The target was a PE family protein from Streptomyces.

Target sequence: MSVPQPVDINSRTYESVQRLLGELHRLLTEGEPEVERIRQATKDLADRAVQLAVKIDNADLESSHVTLTEDTSLDLLDAHRAMKLLSGVSKQLATEVNAVRVRHQQLYSGLHEVRKGRREKTPKPGFFT

Starting minibinder sequence: MFKKFIDEALDKIEKAIVRLIVFVKKLAKARQDADDDDEDPDDPDDEDEDILKDLKSLKKEMFELLKLVKKKL

Predicted starting complex, target first:
Amino acid sequence: MSVPQPVDINSRTYESVQRLLGELHRLLTEGEPEVERIRQATKDLADRAVQLAVKIDNADLESSHVTLTEDTSLDLLDAHRAMKLLSGVSKQLATEVNAVRVRHQQLYSGLHEVRKGRREKTPKPGFFT
Amino acid sequence: MFKKFIDEALDKIEKAIVRLIVFVKKLAKARQDADDDDEDPDDPDDEDEDILKDLKSLKKEMFELLKLVKKKL
């Protein structure tokens, strides 16, 4: 009784794991500028809301309008903080994913190269009998 | 965990937008009522109009930010 080709399955498993980890690392790394763009835009809008609250106060409009605008800025600062935390966690995860990918490569790449070479070179056993 | 931070940011941005919608409506209604009552030649409209313009611009940019967060994240 033979199990169908576990060597071929393990070789495709190595390449699949490498591709998956590399793709995840790439997605996290490419997403970092977008998270930072959103974080900065949120901070900029909060700052504009503060500047607008100063304008409203200087124009002697109702104090409730100043409070509304200040509360708008506070909500935007809370969103900024959430995006800052997301940025930090995303960077940490990208680092960990790449460390796992490198470790997987170090542990299994030698076995993968041996299996790949056998498939490409079609060696003939007993060539020097 | 990423979803938690994204959802919190979305919630706060949406709350900020609701505040500005209410404020823009209140300010626009107050200006409409003043115009209907009296065509006063006093010119406070320059500062009030600048403030209303800034509020509308801020609201528009916050909607664009909300769309960006939902699309990219």
């Amino acid at each position: 009784m033979s199990v169908p080709q576990p060597v071929d399955i393990n070789s495709r498993t190595y390449e699949s794991v490498q591709r998956l980890l590399g793709e995840l690392h790439r997605l996290l790394t490419e997403g970092e500028p977008e998270v930072e763009r959103i974080r900065q835009a949120t901070k900029d809008l909060a700052d504009r809301a503060v500047q607008l609250a100063v304008k409203i106060d200087n124009a002697d409009l109702e104090s409730s309008h100043v409070t509304l605008t200040e509360d708008t800025s506070l909500d935007l600062l809370d969103a900024h903080r959430a995006m800052k935390l997301l940025s930090g966690v995303s960077k940490q995860l990208a680092t960990e994913v790449n460390a796992v990918r490198v470790r997987h490569q170090q542990l299994y790449s030698g076995l993968h190269e041996v299996r790949k070479g056998r498939r490409e070179k079609t060696p003939k056993p007993g060539f020097f009998t | 965990m990423f979803k938690k931070f994204i959802d919190e940011a979305l919630d706060k941005i949406e709350k900020a937008i609701v505040r500005l919608i209410v404020f823009v409506k209140k300010l626009a209604k107050a200006r409409q009522d003043a115009d209907d009552d009296d065509e006063d030649p006093d010119d406070p409209d320059d500062e009030d109009e600048d403030i209303l313009k800034d509020l509308k611009s801020l609201k528009k940019e916050m909607f664009e930010l909300l769309k960006l967060v939902k699309k990219k994240l």

Every gain, loss and neutral effect described here, like every structure, was computed rather than measured.

The first variant changed Phe23 to Tyr in helix 1 of the binder and was predicted to be tolerated, with no real gain. Tyrosine kept the ring's contacts with target Ile56, His65 and Leu68 and added a hydrogen bond to His65. Elsewhere, binder Ile51 lost contact with target Leu52, and binder Leu65 with target Ile38, which may have offset the new bond. The starting design remained the running best.

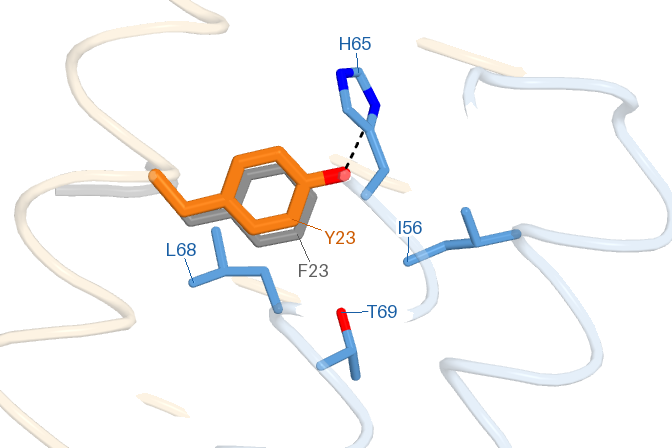
Phe23 to Tyr, with the old side chain in gray, the new one in orange, and target Ile56, His65, Leu68 and Thr69 in blue. Each close-up shows one of several predicted models, with close polar atoms joined by dashes; the text counts only contacts that most of the models share.

Arg19 to Tyr, also in helix 1, was predicted to bind more weakly. Arginine had rested against target Leu68 and Asp71 and formed salt bridges with Asp71 and Asp75. The variant could not be placed reliably on the target, but a neutral ring cannot form salt bridges, so lost charge pairing was the likely cost.

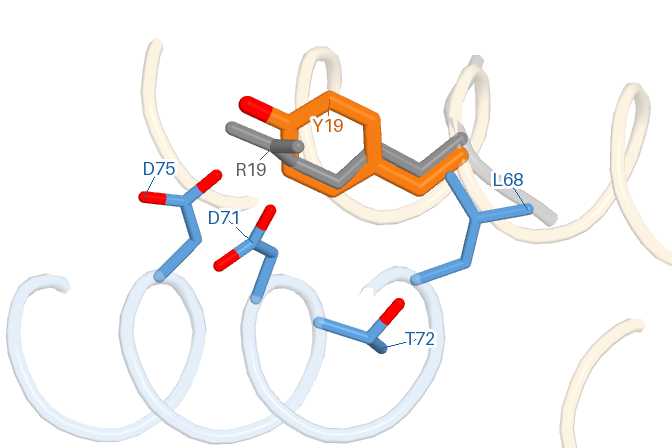
Arg19 to Tyr beside target Leu68, Asp71, Thr72 and Asp75.

Near the start of helix 1, Phe2 to Ile underperformed in silico. Phenylalanine had reached across a mostly hydrophobic patch made of target Leu28, Leu86, Val89, Ser90 and Leu93. No trustworthy structure emerged for the variant. Isoleucine is also hydrophobic, but it is shorter and branches close to the backbone, so it may have been unable to cover that surface.

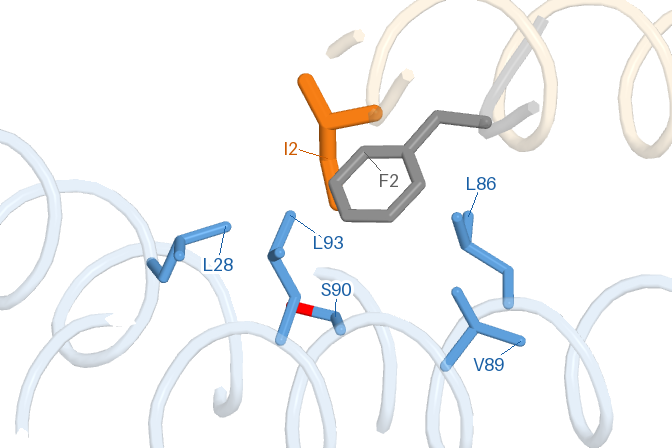
Phe2 to Ile among target Leu28, Leu86, Val89, Ser90 and Leu93.

Changing Lys72 to Ala at the end of helix 2 was predicted to be damaging. The lysine had only grazed target Glu34, and the variant's binding geometry was uncertain, so the contacts did not really explain the result. A loose attraction between the opposite charges could have mattered.

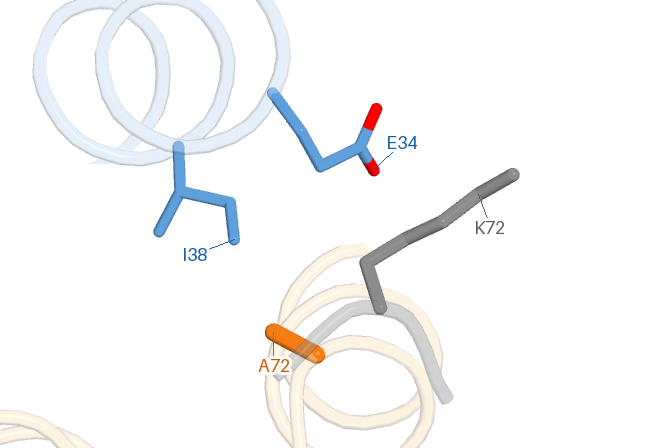
Lys72 to Ala near target Glu34 and Ile38.

Met62 to Arg, in helix 2, was predicted to destabilize the complex severely. Methionine had lain against target Thr72 and Leu76, in the middle of the interface. Although the variant gave no dependable model, a plausible reading was that arginine brought a charge into a largely nonpolar site, where it would give up water without gaining an acidic partner.

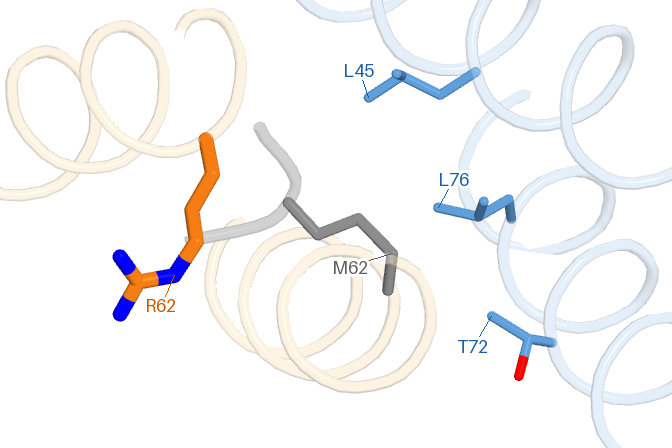
Met62 to Arg with target Leu45, Thr72 and Leu76.

Back in helix 1, Phe2 to Met was predicted to bind about as well as the running best and was not carried forward. Methionine held on to target Leu28, Leu86 and Ser90 while giving up Val89 and Leu93. Set beside the isoleucine result, this suggested that an aromatic ring was optional here, provided the hydrophobic side chain had enough reach.

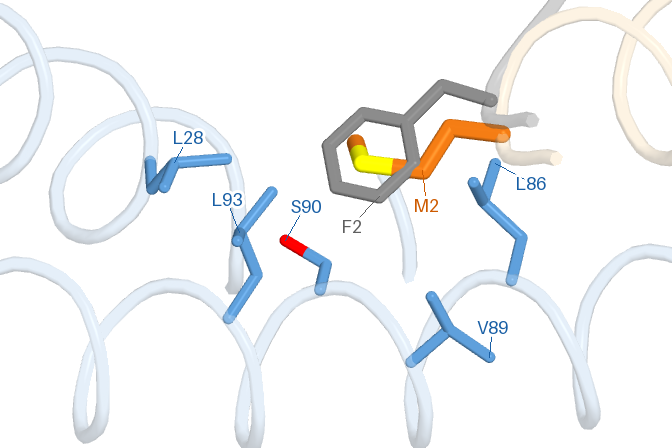
Phe2 to Met among target Leu28, Leu86, Val89, Ser90 and Leu93.

The helix 2 mutation Leu58 to Gln was predicted to be tolerated. Leucine's nonpolar contacts with target Leu45, Arg48 and Ala49 gave way to a hydrogen bond from glutamine to the backbone of Leu45. Binder Lys26 also picked up a contact with target His65, as did binder Met62 with target Leu45. The gains and losses apparently balanced, and leucine stayed.

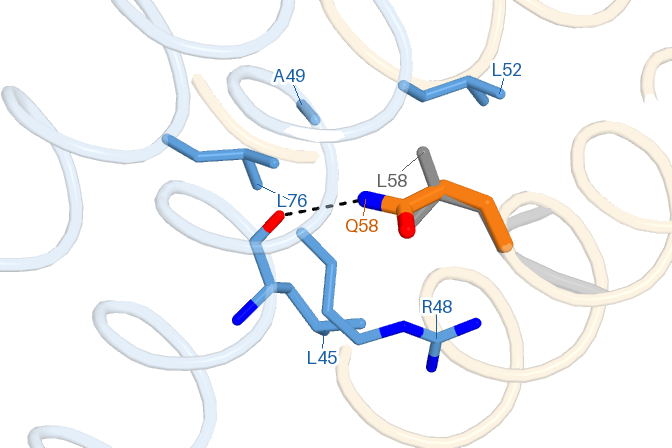
Leu58 to Gln alongside target Leu45, Arg48, Ala49, Leu52 and Leu76.

A charge reversal in helix 1, Lys15 to Glu, performed on a par with the running best in silico. Lysine had made only marginal contact with target Asp75, and glutamate put a like charge near that residue. Any repulsion may have been mild, or compensated by a new contact between binder Glu47 and target Ala59. The mutation was not kept.

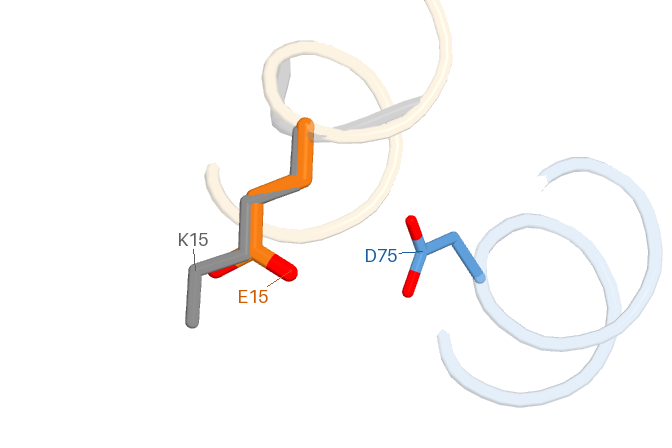
Lys15 to Glu next to target Asp75.

One position along, Ala16 to Arg was predicted to bind worse. Alanine's methyl group had sat directly against target Leu76, and the variant's arrangement on the target could not be established. Target Asp71 and Asp75 were nearby as possible partners for a positive charge, but there was probably too little room for so long a side chain.

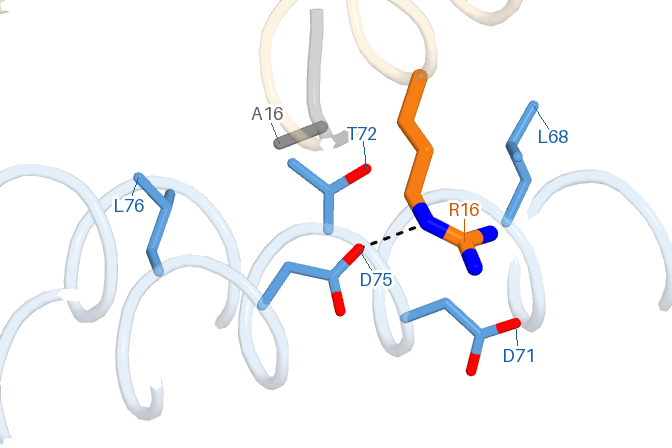
Ala16 to Arg with target Leu68, Asp71, Thr72, Asp75 and Leu76.

With Ser57 to Asn in helix 2, the predicted stability of the complex was essentially unchanged. Serine had formed a hydrogen bond with target Arg48, whereas asparagine only brushed it. That bond therefore seemed dispensable, perhaps because binder Glu61 also engaged the same arginine. The running best stayed as it was.

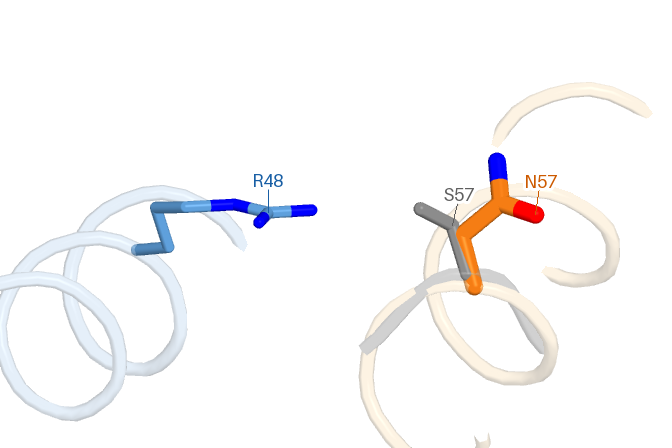
Ser57 to Asn beside target Arg48.

Leu68 to Ile, toward the end of helix 2, was predicted to be tolerated without offering an advantage. Leucine had touched target Arg37 and Ile38, and isoleucine retained only Ile38. The contact with Arg37 apparently counted for little as long as a hydrophobic side chain still met Ile38.

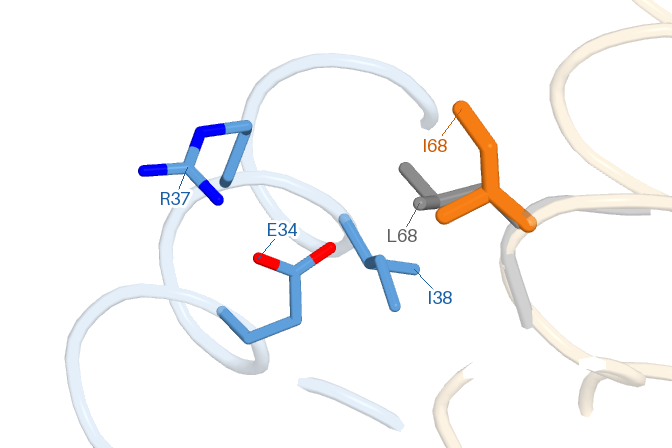
Leu68 to Ile near target Glu34, Arg37 and Ile38.

The helix 1 variant Ala16 to Met underperformed by a wide margin in silico. No credible complex was obtained to show what replaced alanine's contact with target Leu76. Methionine would ordinarily suit a leucine neighbor, so with both a charged and a nonpolar long side chain faring poorly here, size looked like the common problem.

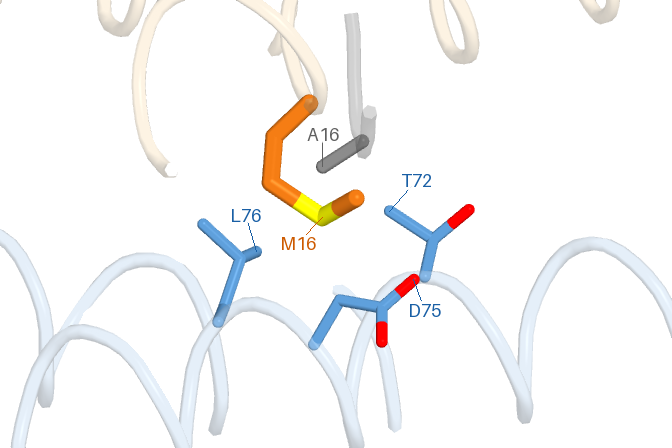
Ala16 to Met with target Thr72, Asp75 and Leu76.

Glu61 to Leu, in helix 2, was predicted to destabilize the complex. Glutamate had done two jobs, leaning on target Leu45 and forming a salt bridge with target Arg48. Leucine's own contacts remained unresolved. It could in principle do the first job but not the second, which pointed to the missing charge as the cause.

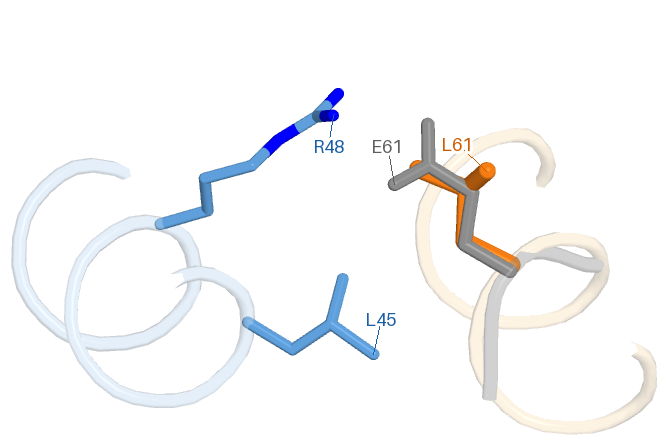
Glu61 to Leu beside target Leu45 and Arg48.

A turn further along helix 2, Leu65 to Phe was predicted to be highly damaging. Leucine had nestled among target Ile38, Thr42 and Leu45, which lie on successive turns of a helix. The variant had no well-defined binding mode, but since both residues are hydrophobic, the larger, rigid ring most likely did not fit the space.

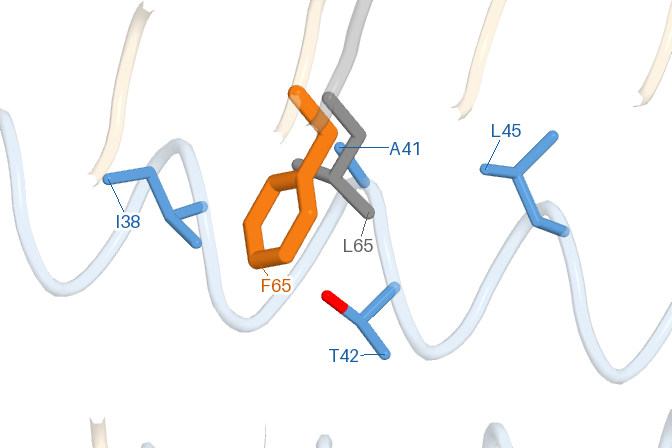
Leu65 to Phe, overlaid on the earlier design's pose, with target Ile38, Ala41, Thr42 and Leu45.

Lys12 to Gly, in helix 1, was predicted to bind about as tightly as the running best. Lysine had contacted target Asp78 and Ala79, with a salt bridge to Asp78, while glycine merely skimmed Asp75, Leu76 and Ala79. Contacts from binder Glu8 to target Ala82 and from binder Asp54 to target Leu52 also disappeared. In possible compensation, binder Lys15 and Arg19 settled against target Asp75, and binder Leu65 reached target Ala41. Glycine was not adopted.

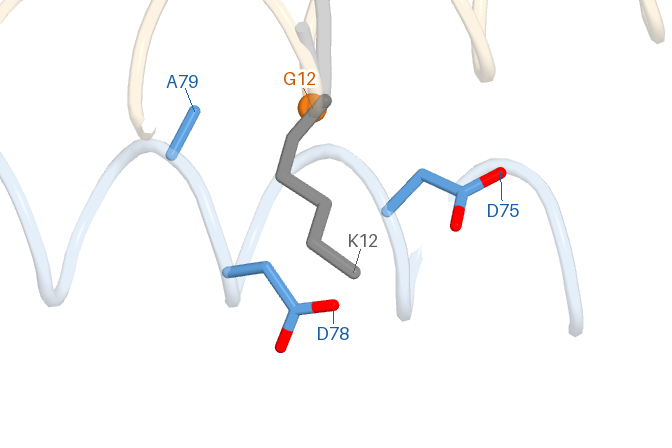
Lys12 to Gly near target Asp75, Asp78 and Ala79.

Weaker binding was predicted for Asp54 to Leu in helix 2. Aspartate had rested against target Leu52 and formed a salt bridge with target Lys55. The variant's structure was too uncertain to interpret, but leucine could not have kept that charge pair, which may explain the decline. The starting design was still the running best.

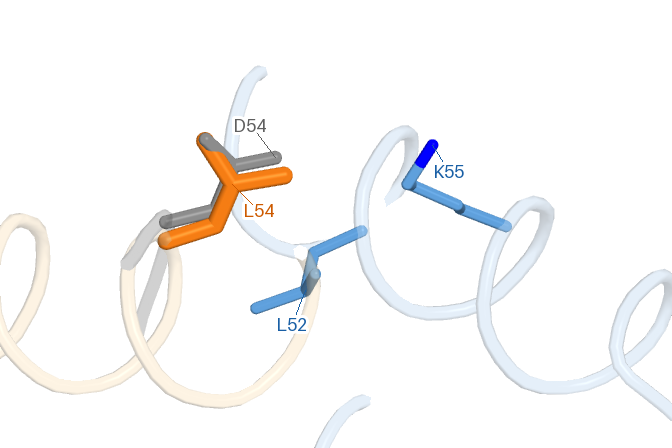
Asp54 to Leu beside target Leu52 and Lys55.

Leu20 to Ile, in helix 1, outperformed the starting design in silico and became the running best. Both side chains contacted target Thr72, so the contacts offered no explanation. Moving the branch point closer to the backbone may have subtly improved the local fit.

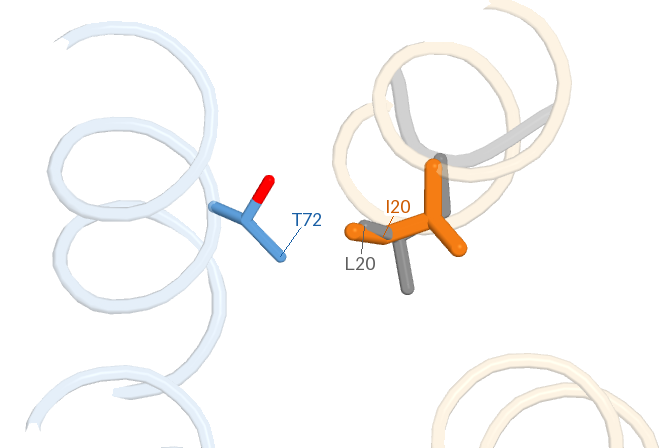
Leu20 to Ile next to target Thr72.

Added to the Ile20 design, Phe23 to Leu in helix 1 was predicted to bind far more tightly. Leucine kept the contacts with target His65 and Leu68 and dropped the one with Ile56, while binder Leu58 gained a contact with target Arg48 relative to the running best. Since tyrosine had been neutral here, albeit before Ile20 was present, a smaller aliphatic side chain may have let the helices seat better than either ring did. This variant became the running best, carrying both mutations.

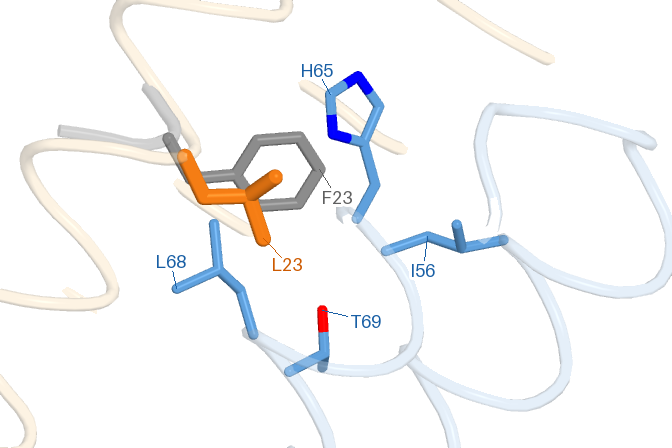
Phe23 to Leu among target Ile56, His65, Leu68 and Thr69.

Asp54 to Leu in helix 2, now combined with Ile20 and Leu23, was again predicted to bind worse. This time the model could be interpreted: leucine lay against target Leu52 and Lys55, but the salt bridge to Lys55 was gone. The same outcome in two backgrounds suggested that nonpolar contact was a poor substitute for that charge pair, and aspartate was retained.

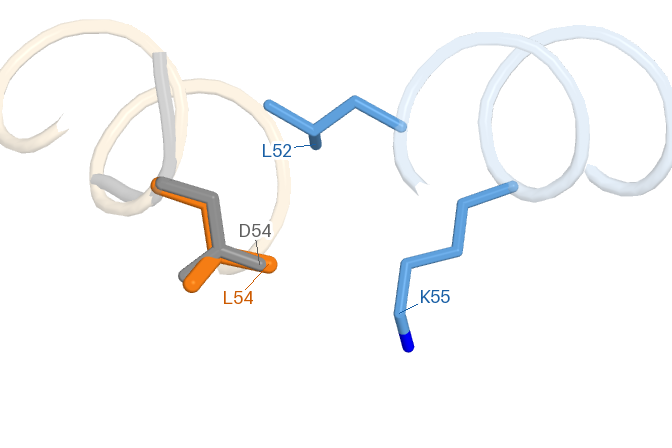
Asp54 to Leu with target Leu52 and Lys55.

The best design overall carried just Leu20 to Ile and Phe23 to Leu. It far outperformed the starting design in silico, and its interface was predicted with confidence.

Final minibinder sequence: MFKKFIDEALDKIEKAIVRIIVLVKKLAKARQDADDDDEDPDDPDDEDEDILKDLKSLKKEMFELLKLVKKKL

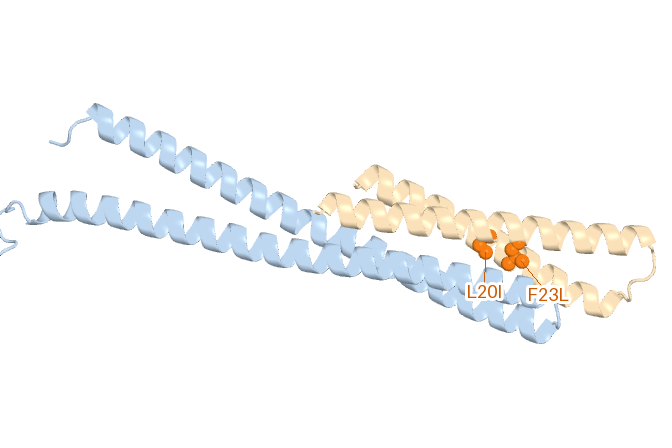
The whole final complex, with the target in pale blue, the binder in pale orange and the side chains that differ from the start as orange spheres.

Taken together, the predictions favored two binder helices presenting a hydrophobic face of well-matched side chains. Position 2 called for a long nonpolar residue, Phe or Met, at the patch around target Leu28 and Leu86. Position 16 did best as a small alanine against target Leu76, position 62 as methionine beside target Thr72 and Leu76, and position 65 as leucine among target Ile38, Thr42 and Leu45. The gains came from isoleucine at 20, although its contact with target Thr72 did not persist in the final model, and above all from leucine at 23, against target His65 and Leu68.

Around that face, the predictions favored keeping the salt bridges from binder Arg19 to target Asp71 and Asp75, from binder Asp54 to target Lys55, and from binder Glu61 to target Arg48, along with binder Lys72 near target Glu34. Binder positions 12, 15, 57, 58 and 68 each accepted the one substitution tried, and new hydrogen bonds at 23 and 58 brought no net benefit. The changes to avoid, by these predictions, were extra bulk at 16 or 65, arginine at 62, a short branched side chain at 2, and trading the charges at 19, 54 or 61 for uncharged residues.